Student: The target is a DUF4219 domain-containing protein from Terfezia boudieri: MTSEMAPANTSHTPFKPPKATESLKDENNYSSWSMEVKMLLRLANLDTAIDSVEGVAPQPLTKTYQYLSDKALATIMVNCDSEPLSLIRISSSTLSTWNTLKSHYEGRTRTHPHVHVCTAPCYG

The starting minibinder is: SEELIELAERLLENEDEEESLEAYAEMGRLANSLLYLLKEAGGKIDNDEVADIYSDWFDRQGEAETLEERREAFKELLEKVKEYRRRR

The predicted pose of the binder on its target:
């Protein structure tokens, strides 16, 4: 329909990754952060980059999908503080990036020594 | 870090690389890694210069129809990232 012919050629609005209320900092704000970032991606029509669940993730191998995936990855990365960002610095895909953050921060409670002036790093 | 810069420069030197989705994907992933280097230099996305580097890359990436056009956009991105880091 309208997207077949380089929609970017007809749109002069530069893509600027949308900003969440706050960047991902640690496990304490991961839940609210991830909900907001999913919403931001959906509003920008980028959510398919992190939505291919599952056992059988179809990756439509098109330039359009790669462009969408790159935008989604940038959106995730700009909404991360330095420590989460270092976990995803070199990524093989946007989905793997999303899943790395999820695996590292979701469900991780502050049961590690951060409560006790931590002496061990808390990485995923 | 310098290994990402070196990888980016080697990618630009491969002028004969065939048009392929893998070539597009590799360049896109490396571009996002270069943008990450802005963060290492103290950049934040709410900084207008950093945001403009991002949007400029995506604007030109979206307009590129060939691997060569994408490489030119990537070259511009690399230069902007290097300049931002040098000023820090």
């Amino acid at each position: 329909m309208t997207s077949e012919m380089a929609p970017a050629n007809t749109s002069h609005t530069p893509f600027k990754p949308p900003k969440a209320t706050e960047s991902l900092k640690d496990e304490n704000n991961y839940s609210s952060w991830s909900m907001e970032v999913k919403m931001l991606l959906r509003l920008a029509n980028l959510d398919t980059a992190i939505d291919s669940v599952e056992g059988v993730a179809p990756q439509p191998l098109t330039k359009t999908y790669q462009y969408l995936s790159d935008k989604a990855l940038a959106t995730i990365m700009v909404n991360c503080d330095s420590e989460p960002l270092s976990l995803i610095r070199i990524s093989s895909s946007t989905l793997s990036t999303w899943n790395t953050l999820k695996s590292h921060y979701e469900g991780r409670t502050r049961t590690h020594p951060h409560v006790h002036v931590c002496t061990a790093p808390c990485y995923g | 870090s310098e290994e990402l810069i070196e990888l980016a420069e080697r990618l630009l030197e491969n002028e004969d690389e065939e048009e392929s989705l893998e070539a597009y994907a590799e360049m896109g992933r490396l571009a996002n890694s270069l943008l990450y280097l802005l963060k290492e230099a103290g950049g934040k996305i709410d900084n207008d210069e950093v945001a403009d580097i991002y949007s400029d890359w995506f604007d030109r990436q979206g307009e590129a129809e060939t691997l060569e056009e994408r490489r030119e956009a990537f070259k511009e991105l690399l230069e902007k990232v290097k300049e931002y880091r040098r000023r820090r």

How does it sit?

Tutor: Mainly on its second and third helices. Helix 2 runs from target Leu61 past Leu73 to Leu85, while helix 3 lays binder Tyr54 and Phe58 around target Ala74. All structures and outcomes here are computed, not measured.

Student: What about p.Asn32Trp with p.Tyr36Gln? In helix 2, Asn32 touches target Leu73, and Tyr36 meets target Met77, Leu85 and Arg89.

Tutor: This variant is predicted to impair binding greatly. No reliable pose emerges, so contacts cannot explain it or single out either substitution.

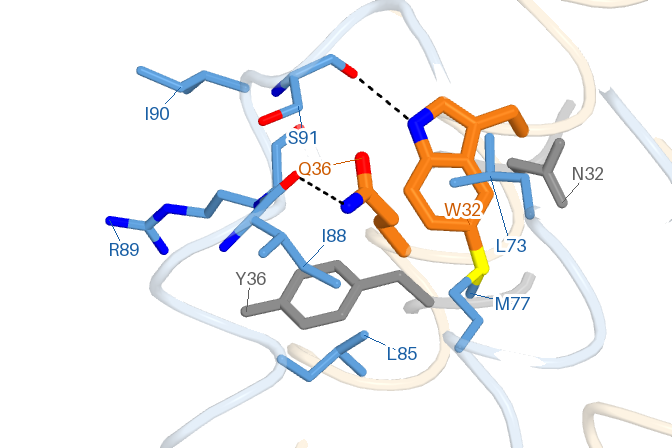
Substitutions p.Asn32Trp and p.Tyr36Gln appear near target Leu73, Met77, Leu85 and Arg89, with old side chains gray, new ones orange and target residues blue. Only one of the repeated predictions is pictured each time, with dashes for its possible hydrogen bonds; some don't hold up in repeat predictions, and the text doesn't count them.

Student: And p.Arg29His, where helix 2 rests against target Ser92?

Tutor: It is predicted to be harmless. His29 keeps that contact and hydrogen-bonds to the serine's backbone, without evident benefit, so the start remains the running best.

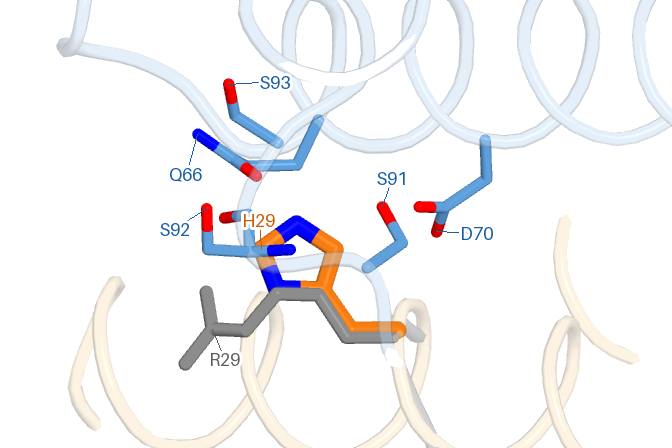
Substitution p.Arg29His appears near target Ser92.

Student: Next, p.Leu4Phe with p.Gly62Ile? Leu4 in helix 1 touches target Ile90; Gly62 in helix 3 grazes target Tyr67.

Tutor: Together they are predicted to be harmful. Ile62 settles against target Tyr67, but Phe4 has no lasting partner. Contacts also shift elsewhere, leaving the cause unclear.

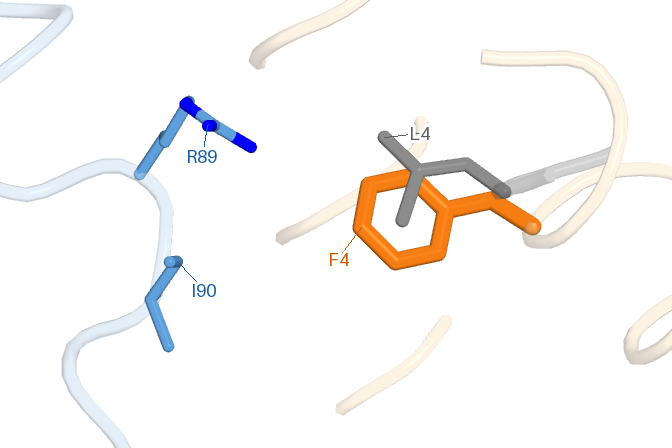
Substitution p.Leu4Phe appears near target Arg89 and Ile90.

Student: What of p.Gly28Pro with p.Gly62Ala? These glycines brush target Asp70 and Tyr67, respectively.

Tutor: The pair is predicted to impair binding, and its placement is uncertain. Proline may distort helix 2, but its effect is not isolated.

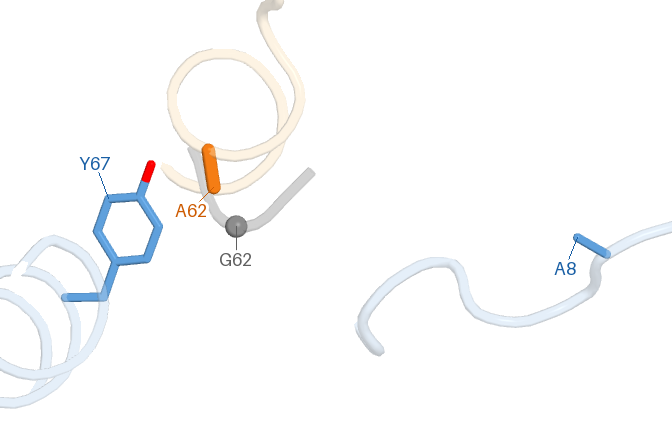
Substitution p.Gly62Ala appears near target Tyr67.

Student: And p.Ala51Leu, where helix 3 touches target Lys16?

Tutor: This is predicted to improve binding and becomes the running best. Leu51 reaches target Lys16, Pro17, Lys19 and Val78, probably filling nonpolar space that alanine leaves open. Binder Ser55 also gains a hydrogen bond to the backbone of target Phe15.

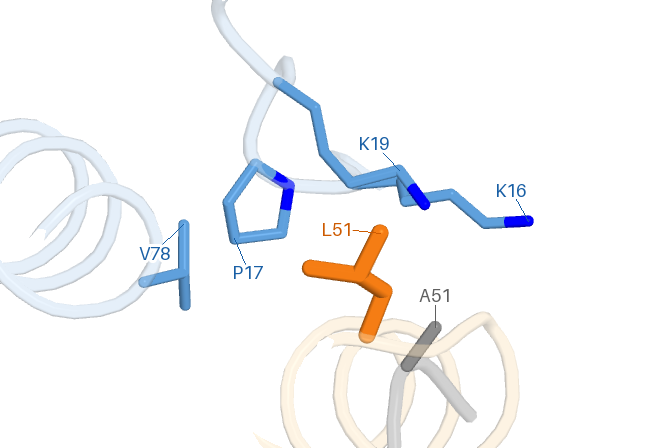
Substitution p.Ala51Leu appears among target Lys16, Pro17, Lys19 and Val78.

Student: Keeping Leu51, what about p.Asn47Ser with p.Ser55Ala? Loop residue Asn47 has no stable target contact; Ser55 in helix 3 makes that bond and touches target Lys16.

Tutor: The variant is predicted to improve binding greatly, and both substitutions join the running best. Ser47 remains unengaged, while Ala55 loses the bond but still touches target Lys16, which gains a salt bridge from binder Asp48. Alanine may stabilize the helix, though neither substitution can be credited alone.

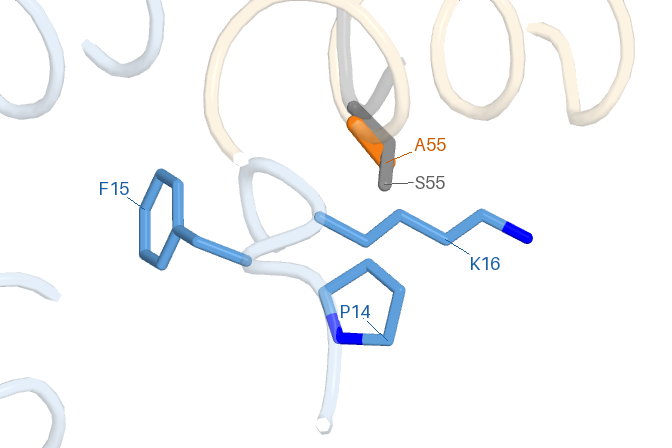
Substitution p.Ser55Ala appears near target Phe15 and Lys16.

Student: Then p.Leu21Met with p.Glu26Gln, in helix 2? Leu21 lies against target Leu61, Thr62 and Lys63; Glu26 has no regular target partner.

Tutor: They are predicted to be harmful. Met21 additionally reaches target Gln66 and Gln26 stays free, but binder Asp48 loses its salt bridge. A longer reach need not mean a better fit.

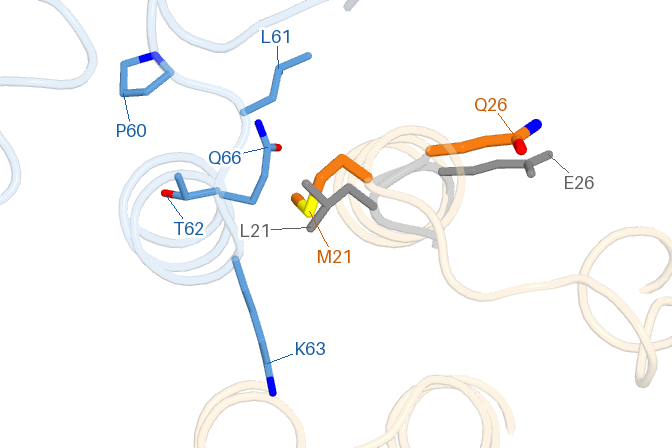
Substitutions p.Leu21Met and p.Glu26Gln appear with target Leu61, Thr62, Lys63 and Gln66.

Student: How about p.Lys39Val? In helix 2, Lys39 lies along target Asp81, Ser82 and Leu85, forming a salt bridge with the aspartate.

Tutor: It is predicted to impair binding severely. Val39 retains only target Leu85. Short and uncharged, it cannot pair with the aspartate, which likely explains the loss.

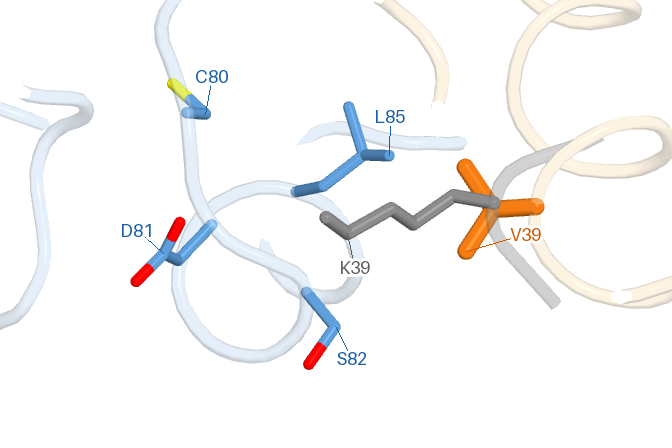
Substitution p.Lys39Val appears near target Asp81, Ser82 and Leu85.

Student: Suppose p.Lys39Val comes with p.Phe74Leu, at a helix 4 position without sustained target contact?

Tutor: That too is predicted to be very harmful. Val39 again touches only target Leu85, and Leu74 offers the target nothing to replace the missing charge pair.

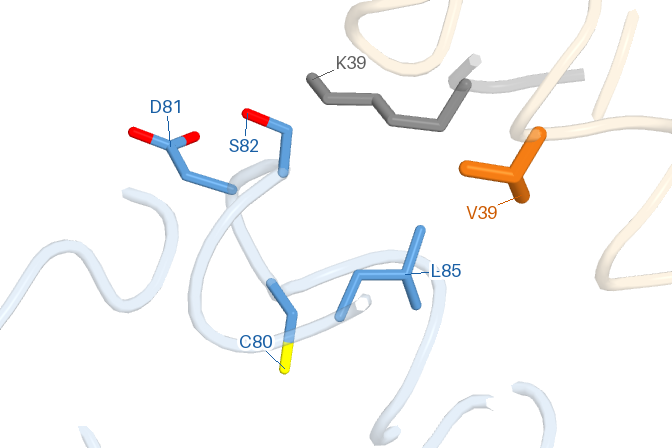
Substitution p.Lys39Val is shown with target Asp81 and Leu85.

Student: And p.Leu21Met with p.Lys39Val, changing the contacts around target Lys63 and Asp81 together?

Tutor: The combination is predicted to impair binding greatly. Met21 keeps leucine's partners, while Val39 holds only target Leu85. Losing the lysine seems sufficient, given its effect alone.

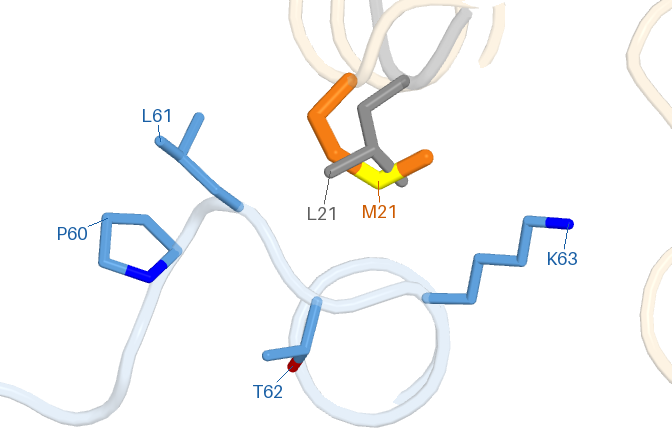
Substitution p.Leu21Met appears near target Leu61, Thr62 and Lys63.

Student: What if p.Leu21Met accompanies p.Gln61Lys? Gln61 in helix 3 leans on target Tyr67, bonds to it through the binder backbone, and hydrogen-bonds to target Asp70.

Tutor: This is predicted to be very harmful. Met21 keeps the same neighbors. Lys61 touches target Tyr67 and forms a salt bridge with target Asp70, but glutamine's hydrogen bonds vanish, as do the salt bridges of binder Lys39 and Asp48. Those losses may outweigh the gain.

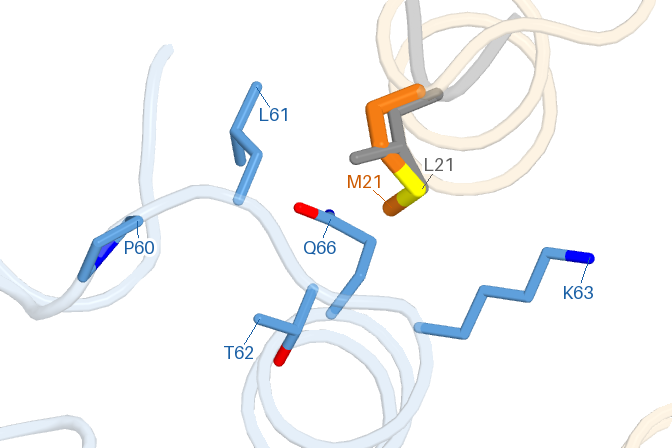
Substitution p.Leu21Met is shown with target Leu61, Lys63 and Gln66.

Student: And p.Gln61Lys alone, at that contact with target Tyr67 and Asp70?

Tutor: By itself it is predicted to impair binding greatly. Lys61 pairs with target Asp70 but leaves Tyr67. The site apparently suits a neutral, hydrogen-bonding amide better than a complementary charge.

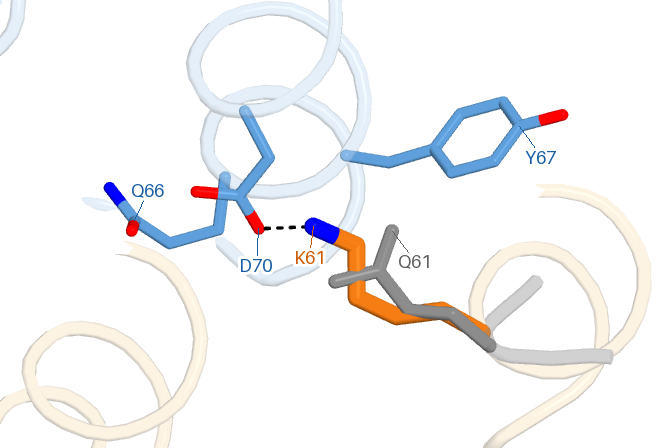
Substitution p.Gln61Lys appears near target Tyr67 and Asp70.

Student: What does p.Leu21Met do alone, beside target Leu61, Thr62 and Lys63?

Tutor: It is predicted to be harmful, though less so than p.Gln61Lys. Met21 adds target Gln66, and the backbone bond to target Tyr67 moves from binder Gln61 to Phe58. Branched leucine may fit better than flexible methionine, but the contacts do not settle it.

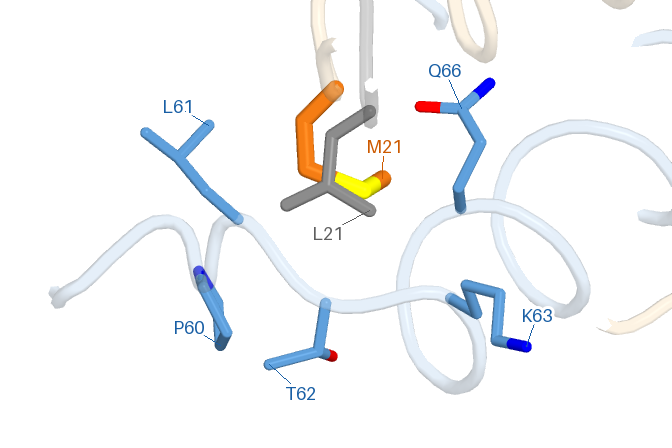
Substitution p.Leu21Met appears beside target Leu61, Thr62, Lys63 and Gln66.

Student: How about p.Tyr36Phe? In the running best, Tyr36 rests on target Leu85, Ser86 and Arg89.

Tutor: Removing the hydroxyl is predicted to impair binding sharply. Phe36 keeps the same partners, so local contacts do not explain it. Farther away, binder Gln61 loses its bond to target Asp70, which may contribute.

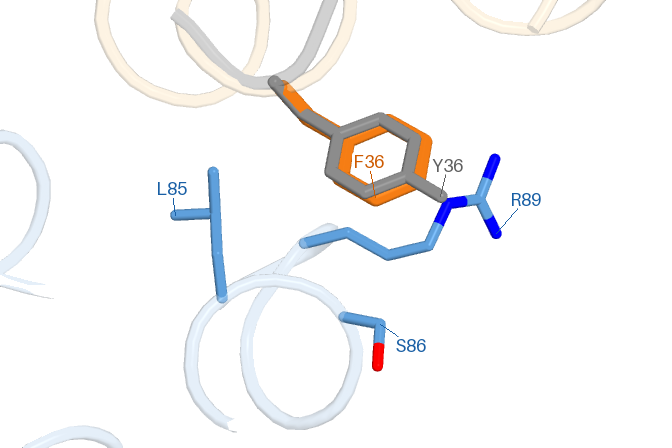
Substitution p.Tyr36Phe appears near target Leu85, Ser86 and Arg89.

Student: And p.Leu35Phe with p.Asp48Asn? Leu35 in helix 2 nestles against target Ala74, Met77 and Val78; Asp48 in helix 3 pairs with target Lys16.

Tutor: These are predicted to be very harmful together. Phe35 only skims that patch, and Asn48 has no persistent contact. An ill-fitting ring, the lost charge, or both could be responsible.

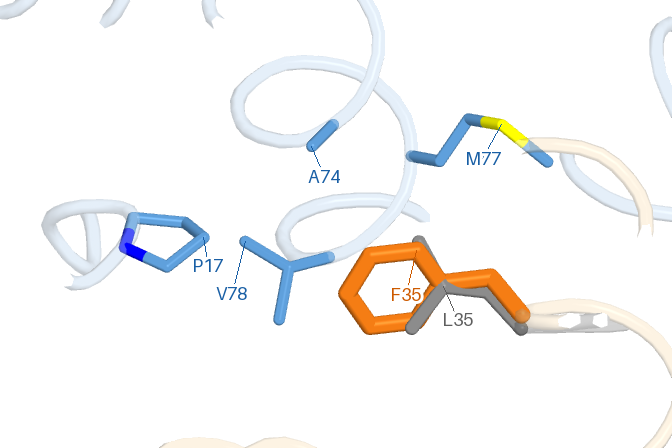
Substitution p.Leu35Phe appears near target Ala74, Met77 and Val78.

Student: What about p.Ile45Val with p.Asp48Leu? Loop residue Ile45 touches target Val78, and Asp48 has that salt bridge.

Tutor: The variant is predicted to impair binding greatly. Val45 keeps its partner, but Leu48 disengages. Binder Lys39 loses its salt bridge, and Leu51 loses target Lys16 and Lys19. Removing the acid may loosen this region, although no variant isolates that change.

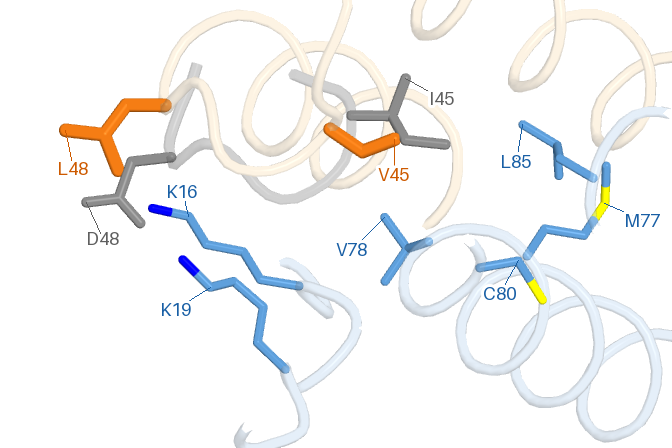
Substitutions p.Ile45Val and p.Asp48Leu appear near target Lys16, Lys19 and Val78.

Student: And p.Leu51Met, where leucine meets target Lys16, Pro17, Lys19 and Val78?

Tutor: Methionine there is predicted to be very harmful. It keeps only target Pro17, while binder Asp48 loses its salt bridge and Gln61 its bond to target Asp70. Leucine's shape seems to matter beyond its hydrophobicity.

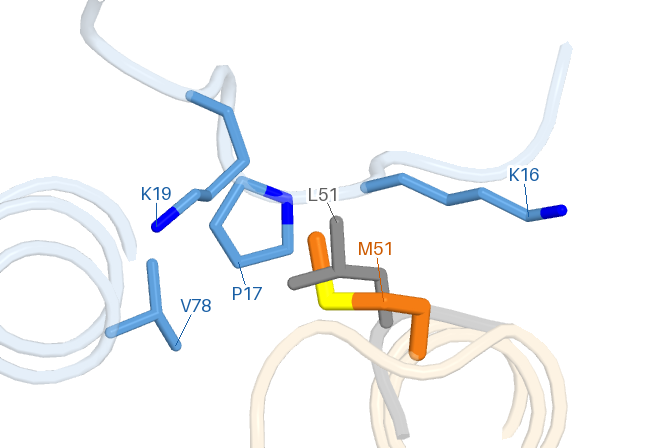
Substitution p.Leu51Met appears among target Lys16, Pro17, Lys19 and Val78.

Student: Which design is best overall?

Tutor: The one carrying p.Asn47Ser, p.Ala51Leu and p.Ser55Ala. Together they are predicted to improve binding greatly over the start, with a confidently modelled interface: SEELIELAERLLENEDEEESLEAYAEMGRLANSLLYLLKEAGGKIDSDEVLDIYADWFDRQGEAETLEERREAFKELLEKVKEYRRRR

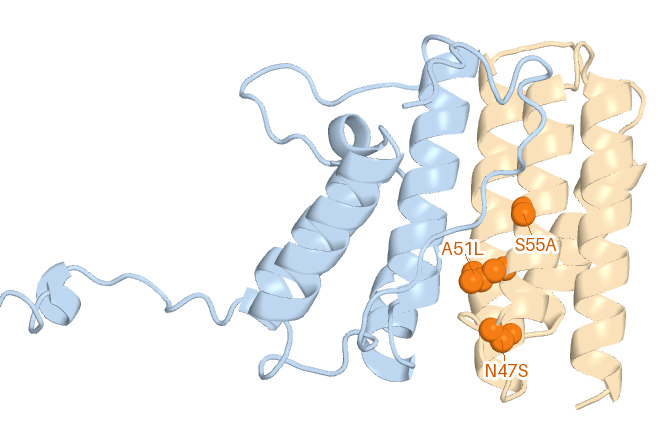
The final complex shows the target in pale blue and the binder in pale orange, with side chains that differ from the start as orange spheres.

Student: So what does this target want from a binder?

Tutor: The predictions favor well-fitted nonpolar side chains: leucine at binder position 51, against target Pro17 and Val78, and at 21, against target Leu61. Binder Leu35 and Phe58 cover the patch around target Ala74, though their separate contributions are unknown. Binder Ser47 and Ala55 are favored as a pair.

Among polar residues, the predictions favor binder Lys39 facing target Asp81, Gln61 facing target Tyr67 and Asp70, Tyr36 with its hydroxyl beside target Arg89, and probably Asp48 facing target Lys16. In the binder, they argue against methionine at 21 or 51, valine at 39, lysine at 61 and phenylalanine at 36, however conservative or complementary some of those look.